Student: The target is a stress-response A/B barrel domain-containing protein from Sordariomycetes.

Target sequence: MPVVHVVLMAFEPLATPQETDKIVQSMLALKDKCIHPATQKPYVKSTKGGANLTSDGFAEGYSHSFVMEFETGEECAYYSDEDPVHLEFIESTSGIVSKTLVVDFTPGVF

Starting minibinder: GPPPPGSPSVVFGEAELRARVRAYLQMLQRFRERGERRRYDASLSRLDRLAAEDSILARYVAETAAELEREERRR

In silico complex, binder last:
């Protein structure tokens, strides 16, 4: 079953625009860089991201959102737990990204 | 001398820098309160490194820390 992987991201208050732009571009690049070992092919089907437009105090400090799509829960689990490209990306956020919120769902399943 | 290009005091104006320093110190306090030791240490180390090369930032950190300490005592 397909999985939609939603990531909300907040940056540390002294992170500069150069630092935050680098993280944003690195996150978007994961679609092209993440390769599944079983197929040796890219497995992230879609990535969209943007700056949070919410202005009414419901944002909880999150400034950016990203939405990724996987065809299967196995692909999402591999991405989250094992993919060395993704794990290296997580390491690169140290001291720049102050918090994240992650939600996964299968479209239409409530 | 002047802070290096890309330093927080160069990138941000005075009012914005003060607000960001306050938010940073409050973030450190939240990490400590929630037991997020690894994040606390990493962010504190980065603040120390930035302040070592940016005397304007170092001054704002000291001033803001004193303000937050005084506010805490009034509670």
């Amino acid at each position: 079953m397909p999985v939609v992987h939603v990531v909300l991201m907040a940056f540390e208050p002294l992170a500069t625009p150069q630092e935050t732009d680098k993280i944003v571009q690195s996150m978007l690049a994961l679609k092209d860089k993440c390769i599944h070992p079983a197929t040796q092919k890219p497995y992230v089907k879609s990535t969209k991201g943007g700056a949070n437009l919410t202005s009414d105090g419901f944002a909880e400090g999150y400034s950016h959102s990203f939405v990724m799509e996987f065809e299967t829960g196995e692909e999402c689990a591999y991405y989250s737990d094992e993919d060395p490209v993704h794990l290296e990306f997580i390491e690169s956020t140290s001291g720049i990204v102050s918090k994240t919120l992650v939600v996964d769902f299968t479209p239409g399943v409530f | 001398g002047p802070p290096p290009p890309g330093s927080p005091s160069v990138v941000f104006g005075e009012a914005e820098l003060r607000a960001r320093v306050r938010a940073y110190l409050q973030m450190l306090q939240r990490f400590r309160e929630r037991g997020e030791r690894r994040r606390y240490d990493a962010s504190l180390s980065r603040l120390d490194r930035l302040a070592a090369e940016d005397s304007i930032l170092a001054r704002y950190v000291a001033e803001t820390a004193a303000e937050l300490e005084r506010e805490e005592r009034r509670r």

Tutor: Every structure and effect we discuss comes from a computed prediction, not a measurement.

Student: The first design is Y24L. In the binder's first helix, Tyr24 lies against the target's Glu12, Pro13 and Leu14 and hydrogen-bonds to Glu12. What happens?

Tutor: Predicted binding is about the same, so we keep the starting design. Leucine gives up Glu12 but still covers Pro13 and Leu14, and the binder's Leu57 now meets Leu14 too. Nonpolar contact with this target loop seems to be enough here.

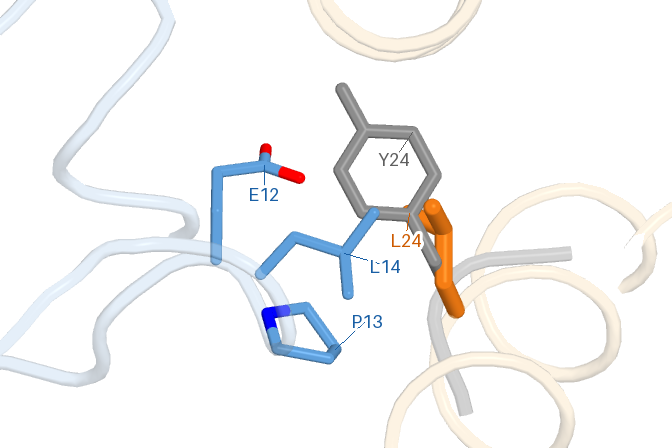
Y24L beside the target's Glu12, Pro13 and Leu14, with the old side chain gray, the new one orange and target residues blue. Each close-up shows one of several predicted models, with close polar atoms joined by dashes; the text counts only contacts that most of the models share.

Student: And R20W? Arg20, in the same helix, rests on the target's Pro13 and hydrogen-bonds to its backbone.

Tutor: That design is predicted to bind far worse, with no reliable placement on the target. A broad, rigid indole may not fit where the flexible arginine does.

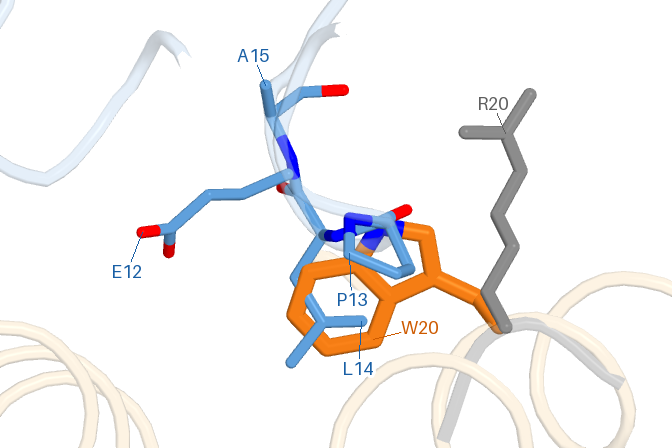
R20W laid onto the earlier pose, near target residues Glu12 to Ala15.

Student: The binder's Ala23 also touches the target's Pro13. What does A23V do?

Tutor: It makes no real difference to predicted binding. Valine touches the same proline, so there appears to be room for a slightly larger group but no reward for it.

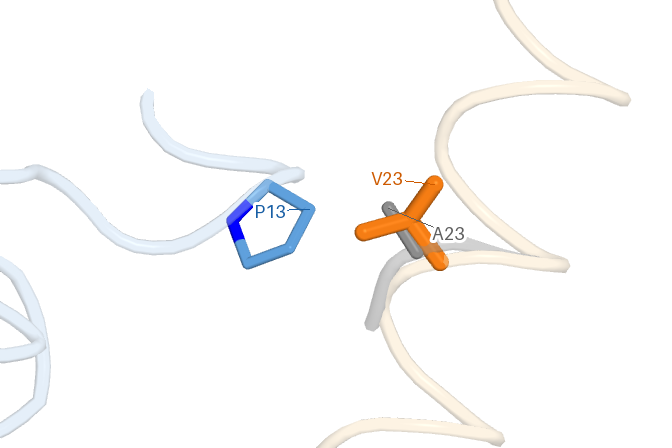
A23V next to the target's Pro13.

Student: Next is F31G/R46E. Phe31, in the first helix, has no consistent target contact. Arg46, in the second, lies against the target's Gly95 and hydrogen-bonds to its backbone.

Tutor: The pair is predicted to bind much worse, and no dependable pose emerges. Glutamate could be repelled by the target's nearby Glu12, while glycine could loosen the first helix. This design cannot separate the two.

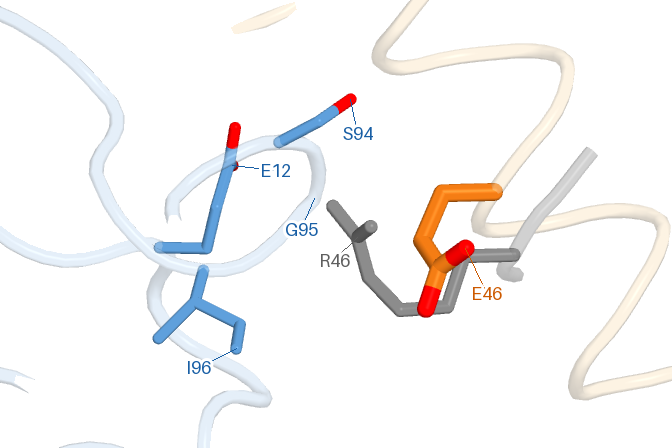
R46E near the target's Glu12, Ser94, Gly95 and Ile96.

Student: What about R46M alone, at that same contact with the target's Gly95?

Tutor: Again the design is predicted to bind far worse, and its position is uncertain. Methionine is long and flexible but has no charge or side-chain hydrogen-bond donor, which suggests that arginine's charged tip matters.

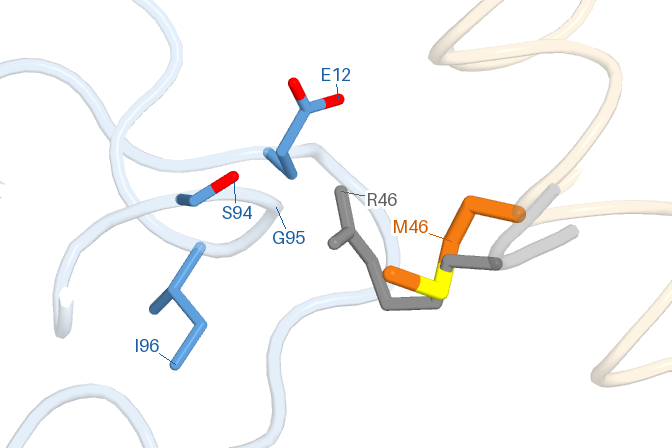
R46M near the target's Glu12, Ser94, Gly95 and Ile96.

Student: And F31T, replacing the phenylalanine that has no lasting hold on the target?

Tutor: Predicted binding holds level. Threonine makes no regular contact either, so the ring looks dispensable in this design.

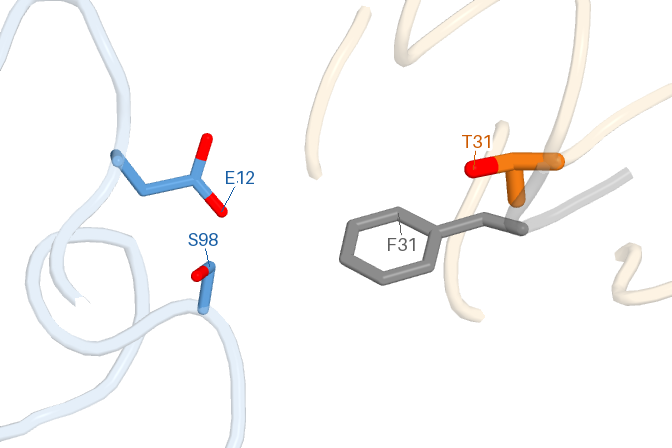
F31T with the target's Glu12 and Ser98.

Student: V21N/A23G changes two residues in the first helix. Val21 only grazes the target's Leu14, and Ala23 sits on Pro13.

Tutor: This one is predicted to bind far worse, with no trustworthy pose. Asparagine and glycine are both poor helix formers, and both remove nonpolar surface. Either could unsettle the helix facing the target's loop.

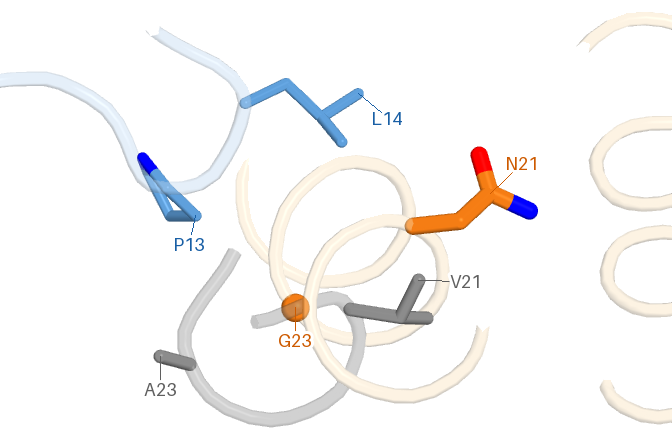
V21N/A23G beside the target's Pro13 and Leu14.

Student: How about R20L/S43A? Arg20 has its hydrogen bond to the backbone of the target's Pro13, and Ser43, in the second helix, has one to the target's Glu12.

Tutor: It is predicted to bind better and becomes the current lead. Leu20 still rests on Pro13, while Ala43 just brushes the target's Gly95. The binder's Arg46 gains contact with Glu12 and Ile96, though its Tyr24 loses the bond to Glu12 and its Phe12 leaves the target's Pro17. Removing the serine hydroxyl may let Arg46 settle against Glu12, but neither substitution can take the credit alone.

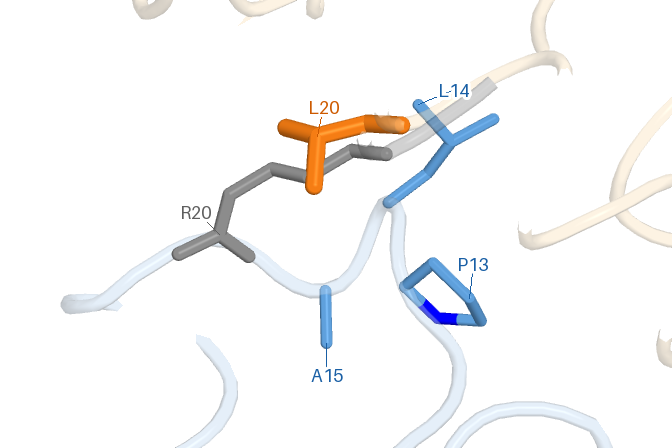
R20L beside the target's Pro13, Leu14 and Ala15.

Student: On that lead, what does Y24Q do? Tyr24 still lies across the target's Glu12, Pro13 and Leu14.

Tutor: The design is predicted to bind better, making it the current lead. The binder shifts, and Gln24 touches Leu14 while hydrogen-bonding to the backbone of the target's Gly95. The binder's Pro8 and Leu20 reach Leu14, and its Met27 reaches Gly95. Meanwhile its Val11 and Phe12 leave the target's Thr16, and its Ala23 leaves Pro13. The flexible amide may suit the exposed backbone, though the gain could come from the whole rearrangement.

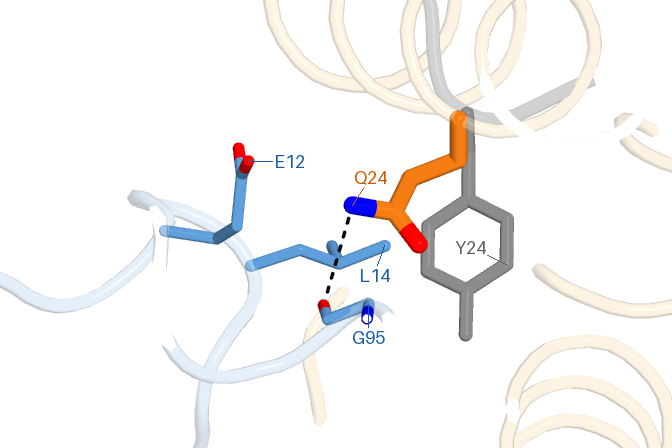
Y24Q with the target's Glu12, Leu14 and Gly95, the old binder laid onto the new pose.

Student: Then comes L20R/Q24F. Leu20 touches the target's Pro13 and Leu14, and Gln24 touches Leu14 and bonds to the Gly95 backbone.

Tutor: Together they are predicted to bind better, and this is now the current lead. The pose moves again. Arg20 regains its hydrogen bond to the Pro13 backbone, and Phe24 spreads over Glu12, Pro13 and Leu14. The binder's Val11 and Phe12 return to the target's Thr16, and Phe12 to Pro17, while contacts from its Pro8, Met27 and Arg38 to Leu14, Gly95 and Glu91, respectively, are lost. A nonpolar ring beside a backbone-binding arginine plausibly suits this loop, but their shares are unknown.

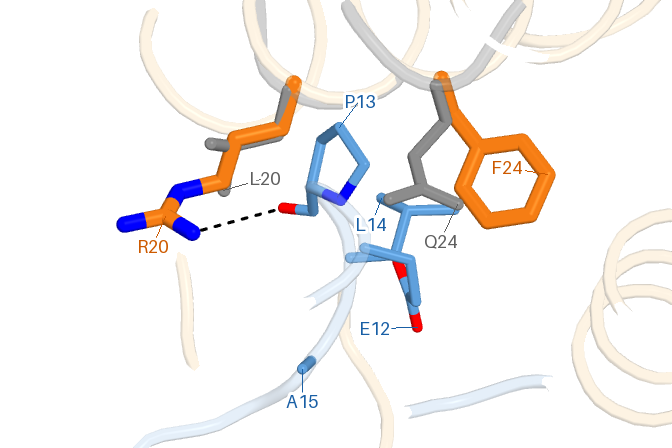
L20R/Q24F by target residues Glu12 to Ala15, the old binder laid onto the new pose.

Student: What about R46Q? In the current lead, Arg46 lies against the target's Glu12, Gly95 and Ile96 and forms salt bridges with Glu12 and Glu19.

Tutor: It is predicted to bind far worse and has no convincing pose. Glutamine can donate hydrogen bonds, but it is shorter and neutral. Polarity alone apparently cannot replace a positive charge reaching those glutamates.

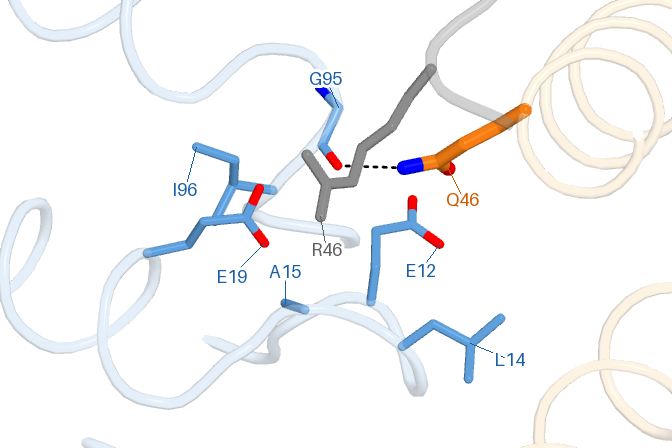
R46Q among the target's Glu12, Leu14, Ala15, Glu19, Gly95 and Ile96.

Student: And M27R? Met27, in the first helix, lies on the target's Glu12 and Pro13.

Tutor: That is predicted to bind much worse. Arg27 does form a salt bridge with Glu12, but the methionine's packing is gone. The binder's Phe24 also loses Glu12, and its Phe31 and Arg39 lose Ser98 and Lys99 on a target strand. The new charge probably disturbs more than it repays.

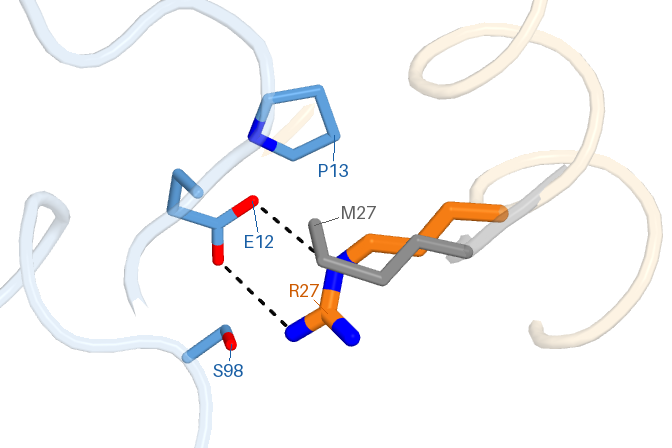
M27R near the target's Glu12, Pro13 and Ser98.

Student: G6N is in the binder's opening loop, where Gly6 only skims the target's Thr16.

Tutor: Predicted binding is essentially unchanged, and the current lead stays. Asn6 lightly touches Thr16 and Gln18, and the binder's Pro8 meets Leu14. These peripheral contacts seem to add little.

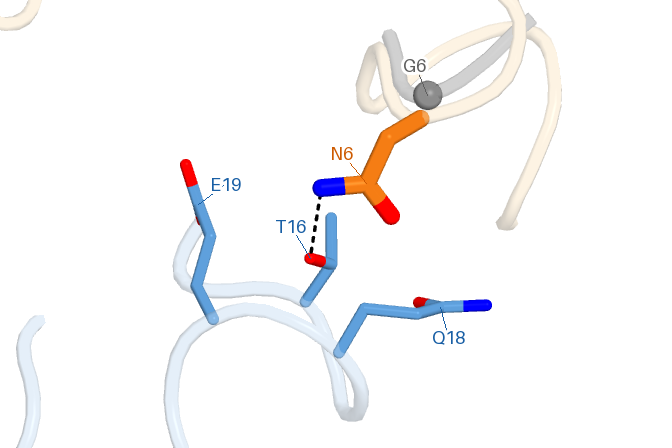
G6N near the target's Thr16, Gln18 and Glu19.

Student: What of Q26E? Gln26 is in the first helix and makes no sustained target contact.

Tutor: The design is predicted to bind about as well as the current lead. Glu26 also stays clear of the target, which is probably why its charge is tolerated.

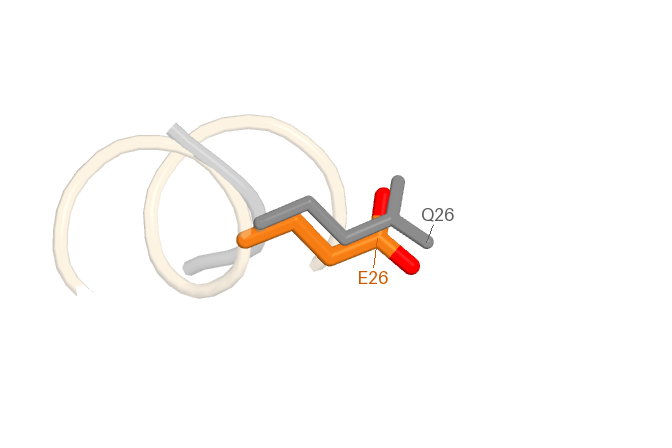
Q26E, with no target residue close enough to be drawn.

Student: G6N/V10A puts both substitutions in the opening loop. Gly6 brushes the target's Thr16, and Val10 has no persistent contact.

Tutor: There is no appreciable change in predicted binding. Asn6 hydrogen-bonds to the target's Gln18, the binder's Pro8 touches Leu14, and Ala10 remains unengaged. An exposed hydrogen bond may offer little over bonding to water.

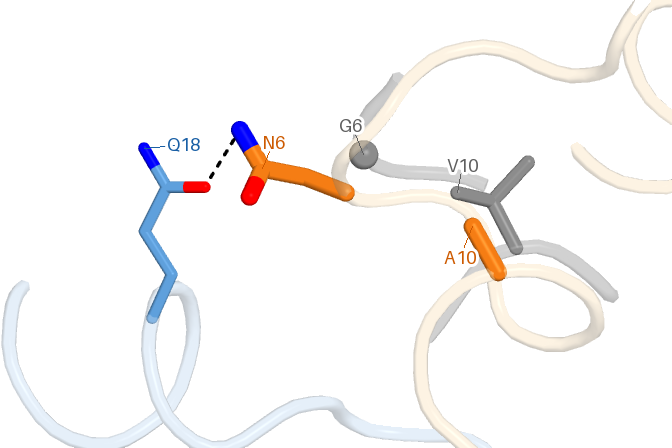
G6N/V10A with the target's Gln18.

Student: How does R39K fare? Arg39, in the second helix, leans on the target's Lys99.

Tutor: It comes out about even in predicted binding. Lys39 hydrogen-bonds to the backbone of the target's Ser98, while the binder's Phe31 loses Ser98 and its Leu50 loses Leu14. Either long, basic side chain seems to serve beside this strand.

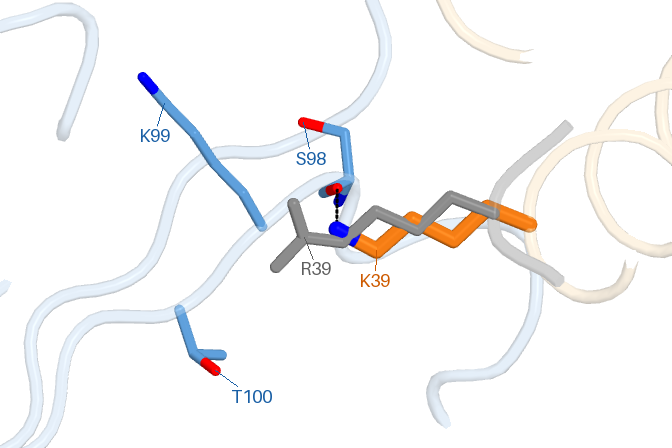
R39K beside the target's Ser98, Lys99 and Thr100.

Student: And G6N/M27L? Gly6 has its faint touch on the target's Thr16, and Met27 covers Glu12 and Pro13.

Tutor: Predicted binding is much the same. Asn6 lies against the target's Gln18 and hydrogen-bonds to it, and the binder's Pro8 again meets Leu14. Leu27 keeps Glu12 and trades Pro13 for Ser98. Since G6N alone changes little, leucine looks a fair replacement, probably because it is nonpolar like methionine.

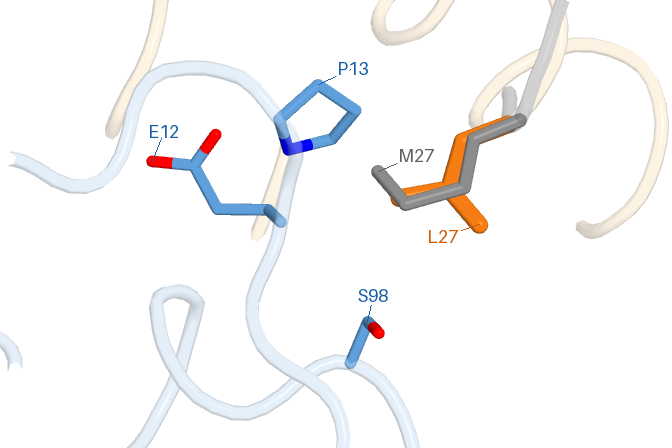
M27L near the target's Glu12, Pro13 and Ser98.

Student: What about V21L/R46L? Val21 is just within reach of the target's Leu14. Arg46 contacts Gly95 and Ile96 and pairs with Glu12 and Glu19.

Tutor: This design is predicted to bind far worse, with no pose we can rely on. Leucine cannot form those salt bridges, and the loss matches every other replacement of Arg46, although Leu21 could contribute.

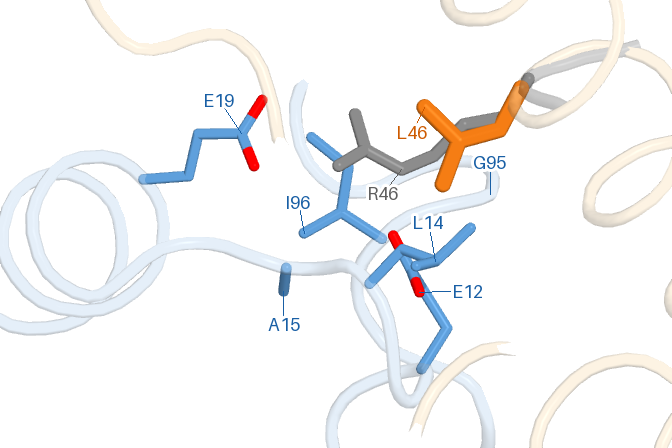
R46L laid onto the earlier pose, among the target's Glu12, Leu14, Ala15, Glu19, Gly95 and Ile96.

Student: Which design is best overall?

Tutor: The lead that L20R/Q24F produces, which is predicted to bind far better than the start and has a confidently modelled interface. Position 20 is arginine again, so the net change is just Y24F/S43A, the removal of two hydroxyl groups.

Final sequence: GPPPPGSPSVVFGEAELRARVRAFLQMLQRFRERGERRRYDAALSRLDRLAAEDSILARYVAETAAELEREERRR

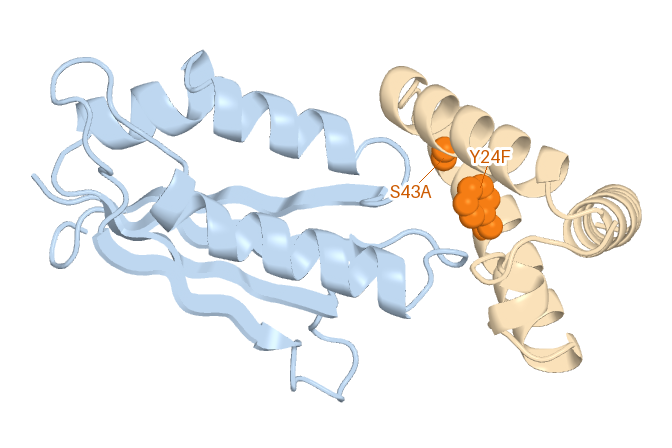
The final complex, with the target pale blue, the binder pale orange and side chains that differ from the start as orange spheres.

Student: So what does this target want from a binder?

Tutor: The predictions favor nonpolar cover over the target's Glu12, Pro13 and Leu14, with a positive charge reaching Glu12 and Glu19. On the binder, that means arginine at 46, phenylalanine at 24 alongside alanine at 43, methionine or leucine at 27, and a small nonpolar residue at 23. Arg20 bonds to the Pro13 backbone, though leucine also features there in an improved design. Around this core, the binder's Val11 and Phe12 cover the target's Thr16 and Pro17, its Leu50 and Leu57 meet Leu14, and arginine or lysine at 39 meets the strand. Positions 6, 10 and 26 tolerate the changes tried.

The predictions argue against neutral or acidic residues at 46, tryptophan at 20, arginine at 27, and pairing asparagine at 21 with glycine at 23. They also suggest that a new hydrogen bond or salt bridge is not worth disturbing the packing on the target's loop.